# Mutations in a minibinder against the potassium uptake protein TrkA

The target was the Trk system potassium uptake protein TrkA from Eubacteriales, of which this sequence may represent one domain. Its site consisted mainly of β-strands and adjoining loops, with both hydrophobic and charged side chains.

Target sequence: MEMKSFLIIGMGSFGHHLCRSLAENECEIMVVDKDSEAVEDVLPLGVSGRVGDCTNIDVLRSFSIDLFDACFVCMGTNFKNSLQIASFLKELGAKKVYAKADEDIQAKFLKRNGADVVIYPEKNVAEQIAIAASSDNIFDCIPFVEDYYIAEIRPMERWLGRTVVDVNFRARYNLNIVAVKQGENVIPIPGPNYVFNEDEHIMVLGHINDIRRVAY

Starting minibinder, 69 residues: RSSSESEFTFAELKEILLTLADQIGLPEPTDEEVKEIKRKTAGRAKTREEGLRLIFKLALEPFEELAKQ

Predicted structure:
Amino acid sequence: MEMKSFLIIGMGSFGHHLCRSLAENECEIMVVDKDSEAVEDVLPLGVSGRVGDCTNIDVLRSFSIDLFDACFVCMGTNFKNSLQIASFLKELGAKKVYAKADEDIQAKFLKRNGADVVIYPEKNVAEQIAIAASSDNIFDCIPFVEDYYIAEIRPMERWLGRTVVDVNFRARYNLNIVAVKQGENVIPIPGPNYVFNEDEHIMVLGHINDIRRVAY
Amino acid sequence: RSSSESEFTFAELKEILLTLADQIGLPEPTDEEVKEIKRKTAGRAKTREEGLRLIFKLALEPFEELAKQ
Repeated sequence: MEMKSFLIIGMGSFGHHLCRSLAENECEIMVVDKDSEAVEDVLPLGVSGRVGDCTNIDVLRSFSIDLFDACFVCMGTNFKNSLQIASFLKELGAKKVYAKADEDIQAKFLKRNGADVVIYPEKNVAEQIAIAASSDNIFDCIPFVEDYYIAEIRPMERWLGRTVVDVNFRARYNLNIVAVKQGENVIPIPGPNYVFNEDEHIMVLGHINDIRRVAY
Repeated sequence: RSSSESEFTFAELKEILLTLADQIGLPEPTDEEVKEIKRKTAGRAKTREEGLRLIFKLALEPFEELAKQ
């Protein structure tokens, strides 16, 4: 069994929630923040905590950075510090660096300066909400991984009375139907002979751009 | 008993996980991985919708690691 280990730098709102979510799983977590109160607040979750300033490379050096499966830079106060920390983590041999961005230009610079994955939650959440709010045909839109979402949608008029295979759904829309909602019942993977009807919402998985195309 | 309808069978869960992996281009889950997720979700949802959402959440862990390829 593989036990994953993670380092979270910055215990602001995002870092705190990331820590809590990771702690629900079988993994080892270390958190670091300059604010001792922020570190202490998460210790009841069973994580390790350190108080330190990670813009000082010697602080990072003390953590054996290369042994963590991933390091998360969740700074919300100073973009320059995020860049510096991401660069230091890569210099110290971090296997995978995630870094939080607040603006498009920040995301670009982080990617170029040590971040393997850029986390841009305000943009992603805003896109999620805008899609659901602006469409009468999307009832829920949940991020899955990267730009892939799981959405509950009303079937398009042109699908009604036709089967999944007759619509050529996967090929035409590049979406997978993961479930159908019949009132409170959920039927996973309905199959190619499922007939679309207006009383049943479908849950689809796909790239957000492809979901938009069926949500007019 | 009252929650038996909220549980997904191994076959149902396997098809869900295969569909998730197919869409994002990841390797098919092994039977051991399917059993692990079934074990972790057992008895934790009151409705099939809650169960499905829990499956999506738990599937992200192993798929996120595999997606790093």

All structures and outcomes described here were computed by a structure prediction model, and none was tested experimentally. Each variant was made from, and compared with, the best design up to that point, termed the baseline. The starting design had no reliably predicted position on the target.

## Variant 1: Q23E and E65L

Combining Q23E in binder helix 1 with E65L in helix 3 left the prediction essentially unchanged. Neither design could be placed with confidence, so their contacts could not be compared. The starting design remained the baseline.

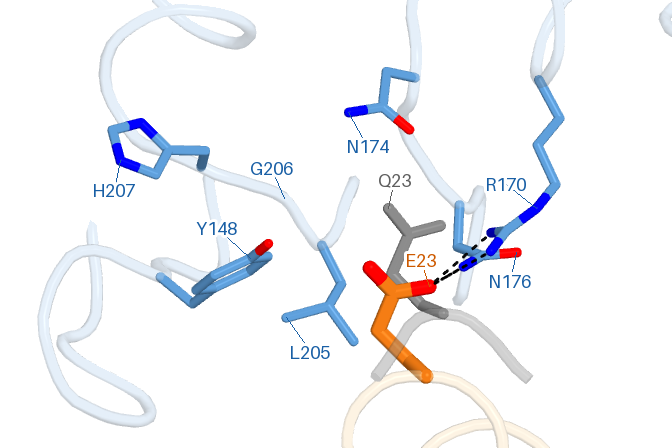
Q23E, with the old side chain in gray, the new one in orange and target residues, including Arg170, Asn174 and Asn176, in blue. Here and below, any dashes link polar atoms that lie close in one sampled model; the text goes by what most predictions agree on, which may be fewer bonds.

## Variant 2: T19Q

T19Q, in helix 1, gave a predicted loss. Glutamine is longer and more flexible than threonine, but without a dependable pose for either design, no contact could account for the result. The mutation was dropped.

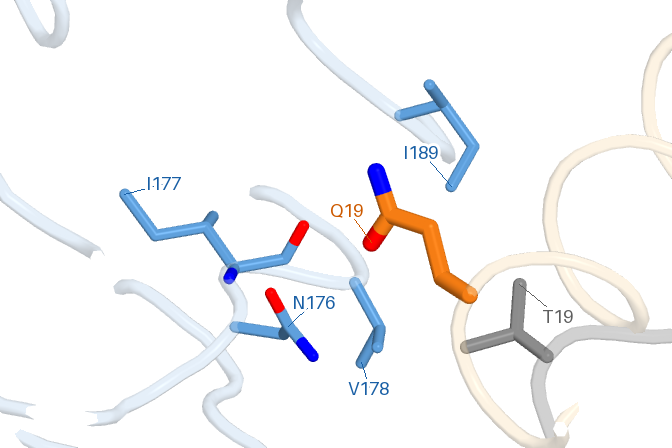
T19Q beside target Asn176, Ile177, Val178 and Ile189.

## Variant 3: L60K

L60K, in helix 3, produced a large predicted gain. The previously unplaced binder now adopted a confident pose, with its Lys60 lying against target Phe144. Lysine may have suited this position because its hydrocarbon stem can cover an aromatic ring while its charged tip reaches water or polar groups. This variant became the baseline.

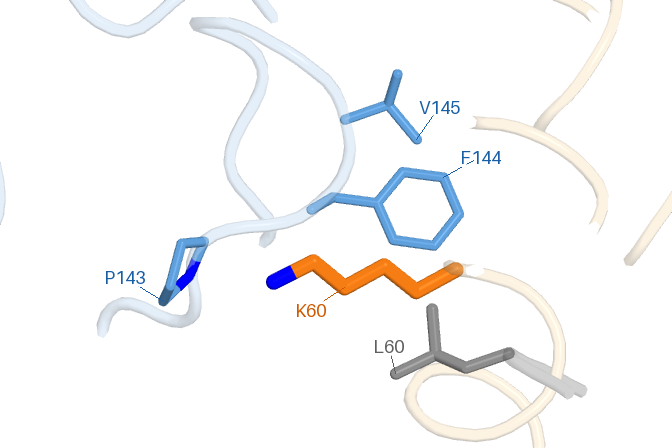
L60K beside target Pro143, Phe144 and Val145.

## Variant 4: E49W

With E49W in helix 3, the prediction stayed level. Binder Glu49 had touched target Val186 and formed a salt bridge with Lys181, but also lay near the target's like-charged Glu152. Tryptophan hydrogen-bonded to Glu152 and rested against it, Lys181, Val186 and Met203. Added packing and relief of repulsion may have offset the lost salt bridge. Glu49 was retained.

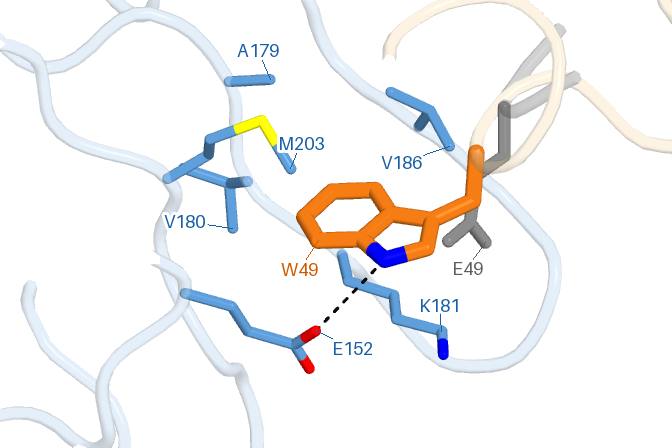
E49W among target residues including Glu152, Lys181, Val186 and Met203.

## Variant 5: F56M

F56M, in helix 3, came out far behind in the prediction. Methionine met the same target residues as phenylalanine, Ile150 and Val178, so the identity of its partners did not explain the loss. A broad, rigid ring probably covered this hydrophobic strand surface better than a flexible chain, although several contacts elsewhere also shifted. The binder kept Phe56.

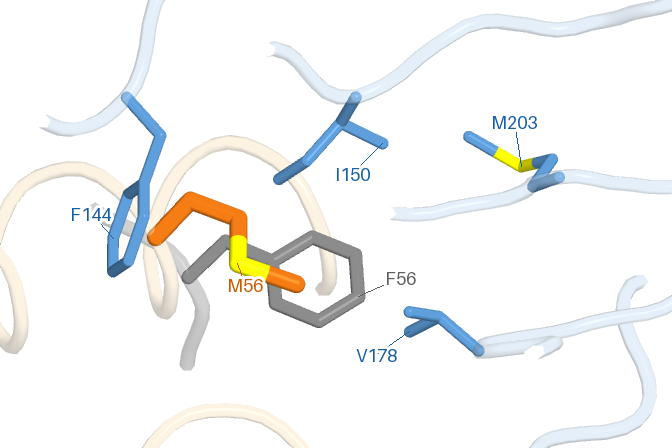
F56M with target Phe144, Ile150, Val178 and Met203.

## Variant 6: F63V

A predicted loss followed F63V in helix 3. Binder Phe63 had leaned on target Phe144, whereas valine touched both Phe144 and Val145. Reaching an extra neighbor brought no net benefit, perhaps because a small branched side chain could not replace contact between aromatic rings. The baseline was unchanged.

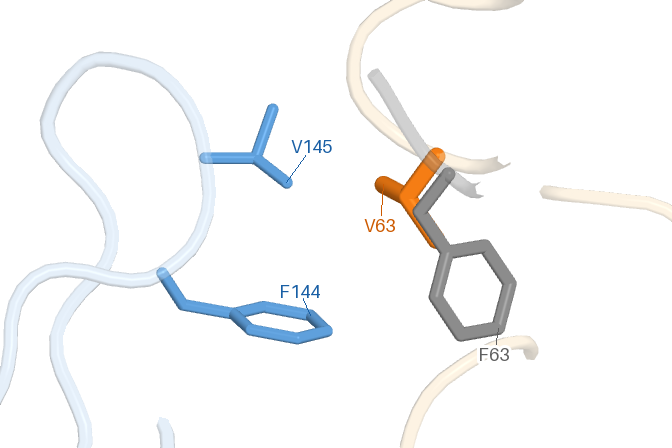
F63V next to target Phe144 and Val145.

## Variant 7: R48Y

R48Y, in helix 3, caused a large predicted loss. Binder Arg48 had only grazed target Asn185, Val186 and Pro188, yet with tyrosine the binder could no longer be placed reliably. Such light contacts did not explain so large an effect, though a bulky ring may have been hard to accommodate. The mutation was discarded.

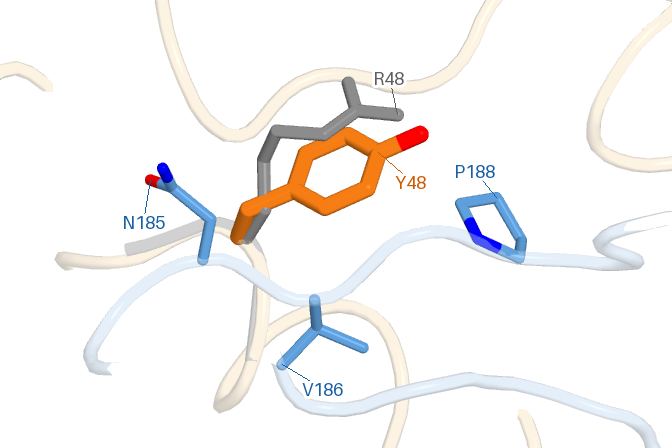
R48Y near target Asn185, Val186 and Pro188.

## Variant 8: K60V

The K60V variant came out behind in the prediction. Like lysine, valine contacted target Phe144, and binder Arg48 gained a hydrogen bond to the backbone of target Val186. A charge at binder position 60 was therefore not required for a defined pose, but lysine's reach, polar tip or greater helix propensity may have helped. Lys60 stayed.

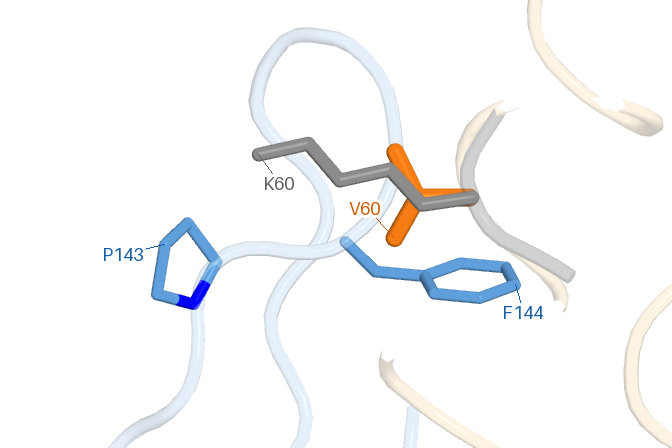
K60V alongside target Pro143 and Phe144.

## Variant 9: E49R and K60L

Together, E49R and K60L led to a large predicted loss. The pose, in which binder Glu49 had paired with target Lys181 and binder Lys60 had met target Phe144, became uncertain. Arginine could have repelled Lys181, but restoring the leucine of the unplaced starting design might alone have sufficed. The effects were not separated, and neither mutation was kept.

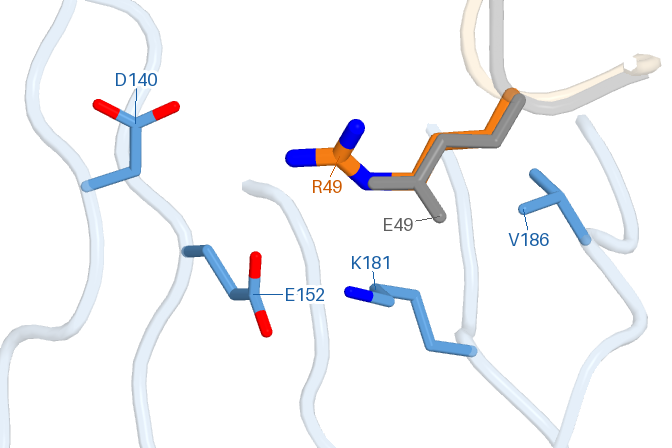
E49R, with the variant superimposed on the earlier design's pose, near target Asp140, Glu152, Lys181 and Val186.

## Variant 10: L20M

L20M, in helix 1, came out ahead in the prediction. Methionine preserved leucine's contacts with target Phe144 and Leu205. Elsewhere, hydrogen bonds appeared from binder Gln23 to target Asn174 and from binder Arg48 to the backbone of target Val186, while binder Ile24 lost contact with target Val145. The unbranched side chain may have let the helix settle more comfortably. L20M joined L60K in the baseline.

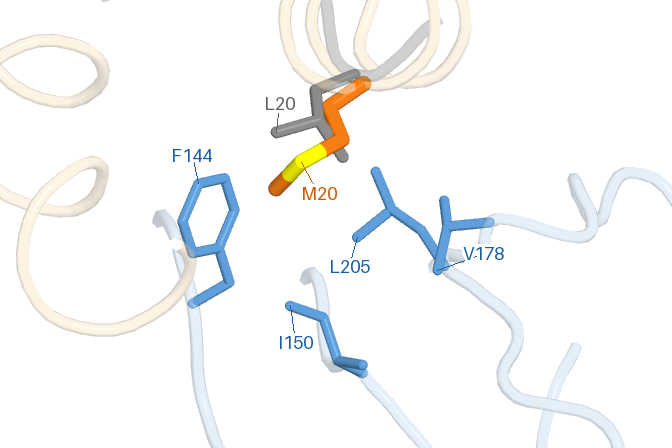
L20M with target Phe144, Ile150, Val178 and Leu205.

## Variant 11: E15K and Q23K

The helix 1 pair E15K and Q23K fell far behind in the prediction. Binder Glu15 had rested on target Ile189, and binder Gln23 had hydrogen-bonded to target Arg170 and Asn174. With both lysines, no reliable pose remained. Added positive charge near Arg170 was a plausible cause, but neither mutation was tested alone. Both were dropped.

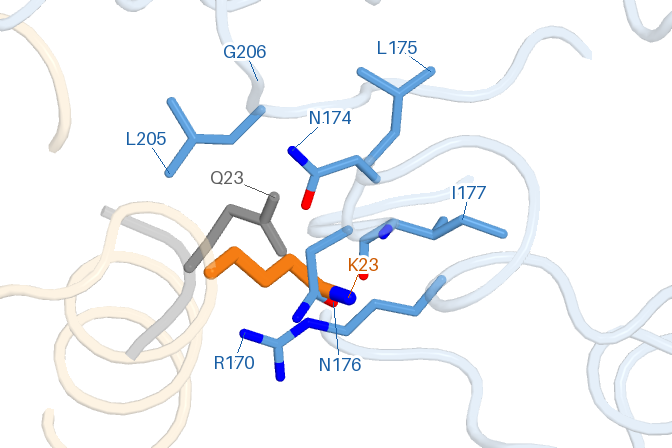
Q23K, with the variant overlaid on the earlier design's pose, among target residues including Arg170, Asn174 and Asn176.

## Variant 12: L52F and F63D

A large predicted loss accompanied L52F and F63D in helix 3. Binder Leu52 had lightly brushed target Ala179, Val186 and Met203, and binder Phe63 had met target Phe144. The variant could not be positioned confidently. Crowding by the new ring, a carboxylate beside Phe144, or both could have been responsible. The baseline stood.

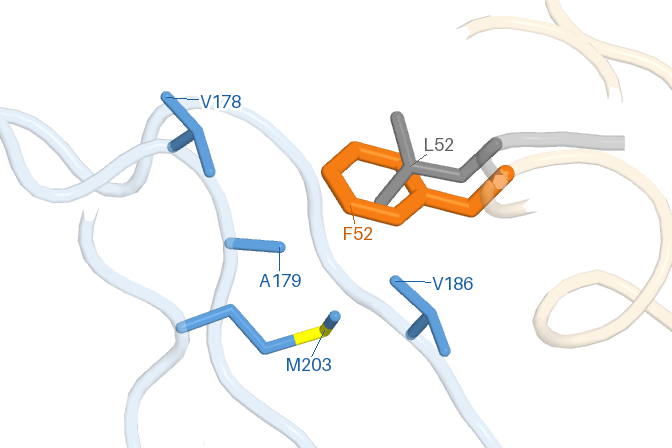
L52F near target Val178, Ala179, Val186 and Met203.

## Variant 13: P62F and E65K

P62F and E65K, both in helix 3, yielded a predicted gain. Binder Glu65 had formed a salt bridge with target Lys96, whereas neither new side chain, nor the old proline, touched the target consistently. Among other shifts, binder Glu12 reached target Pro188, and binder Gln23 traded a hydrogen bond to target Asn174 for one to the Asn176 backbone. Replacing proline may have regularized the helix, but neither mutation could be credited separately. Both entered the baseline.

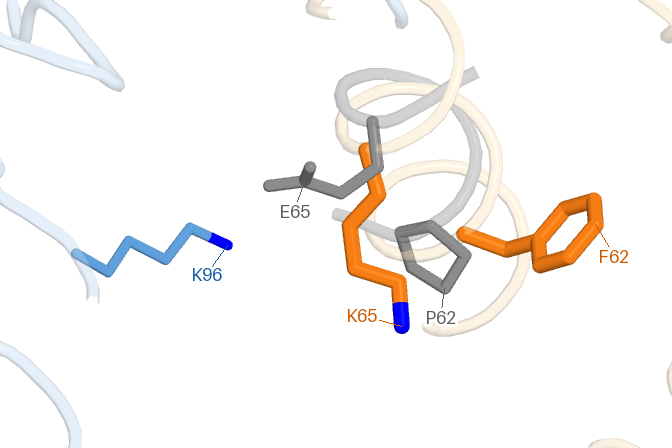
P62F and E65K, shown with target Lys96.

## Variant 14: E49M

E49M made no appreciable difference to the prediction. Methionine gave up glutamate's salt bridge to target Lys181, avoided the like charge of Glu152 and lay against Lys181, Val186 and Met203. Salt bridges from binder Arg53 to target Glu152 and from binder Lys68 to target Asp116 also disappeared. As with tryptophan, the changes seemed to balance, and Glu49 was kept.

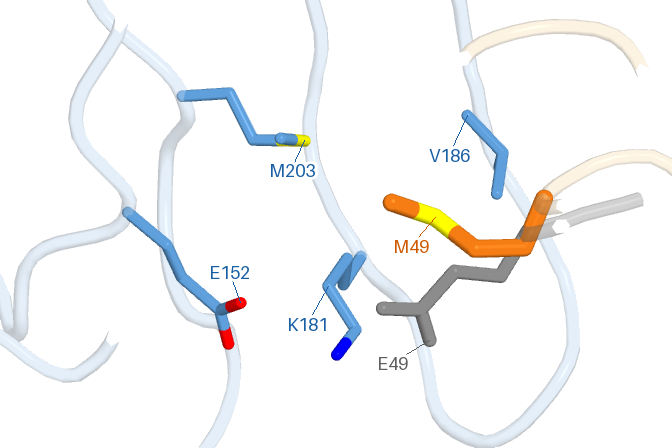
E49M among target Glu152, Lys181, Val186 and Met203.

## Variant 15: Q23K and I24S

Pairing Q23K with I24S in helix 1 resulted in a large predicted loss. Lysine kept much of glutamine's packing and bonded to target Asn174, but lacked its hydrogen bonds to Arg170 and Asn176. Serine only skimmed target Val145 and Tyr148, where isoleucine had packed, and binder Ala59 lost contact with target Phe144. Both polar and hydrophobic losses may have contributed. Neither mutation was retained.

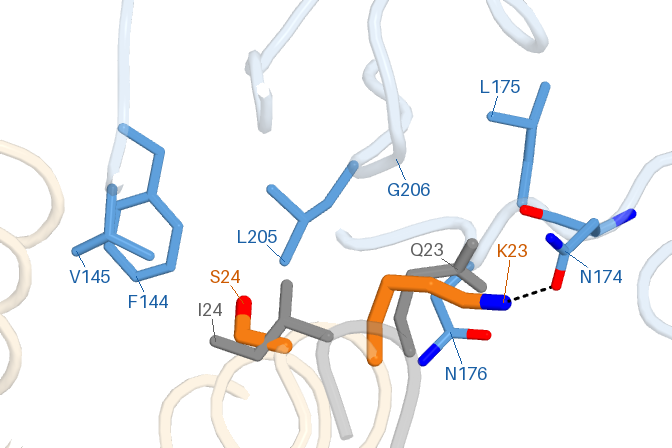
Q23K and I24S with target residues including Phe144, Val145, Asn174 and Asn176.

## Variant 16: R48V

R48V came out about even with the baseline in the prediction. Valine maintained contact with target Val186 but lacked arginine's hydrogen bonds to Asn185 and the Val186 backbone, suggesting that those bonds contributed little. The binder kept Arg48.

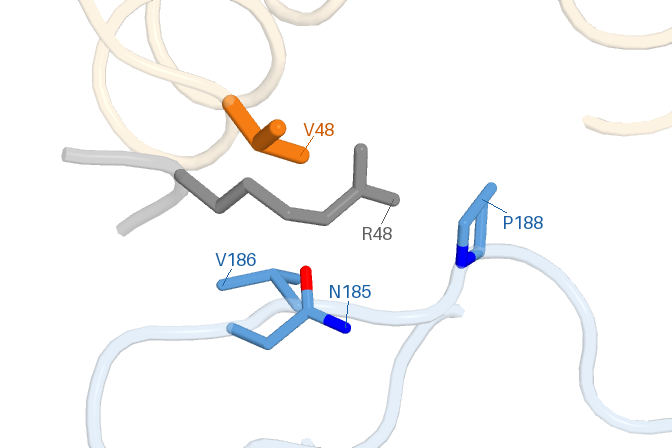
R48V beside target Asn185, Val186 and Pro188.

## The resulting design and the target's preferences

The best design was variant 13, which carried L20M, L60K, P62F and E65K and came out far ahead of the start in the prediction, with a confidently modelled interface.

Final sequence: RSSSESEFTFAELKEILLTMADQIGLPEPTDEEVKEIKRKTAGRAKTREEGLRLIFKLAKEFFEKLAKQ

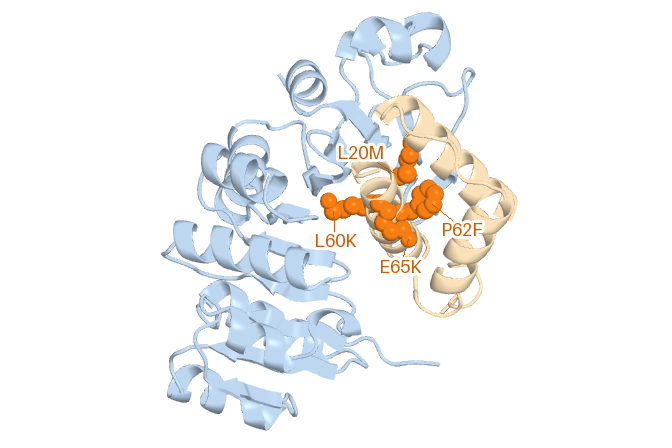
The whole final complex, with the target in pale blue, the binder in pale orange and side chains that differ from the start as orange spheres.

The predictions favored a binder that covered the target's hydrophobic surface with helices 1 and 3. In helix 3, aromatic rings were preferred at binder Phe56, over target Ile150, Val178 and Met203, and at binder Phe63, against target Phe144. Beside that same target ring, long flexible side chains did best: lysine outperformed valine and leucine at binder position 60, and methionine outperformed leucine at position 20.

In helix 1, the favored arrangement included a neutral hydrogen-bonding Gln23, facing target Arg170, Asn174 and Asn176, and a hydrophobic Ile24, although these binder positions were changed only in combinations. Binder Phe62 and Lys65 were likewise supported only as a pair. Binder position 49 accepted glutamate, tryptophan or methionine, and position 48 accepted arginine or valine.

The predictions disfavored smaller, nonaromatic replacements at binder positions 56 and 63, tyrosine at 48, leucine or valine at 60, and combinations that introduced lysine at 23, near target Arg170.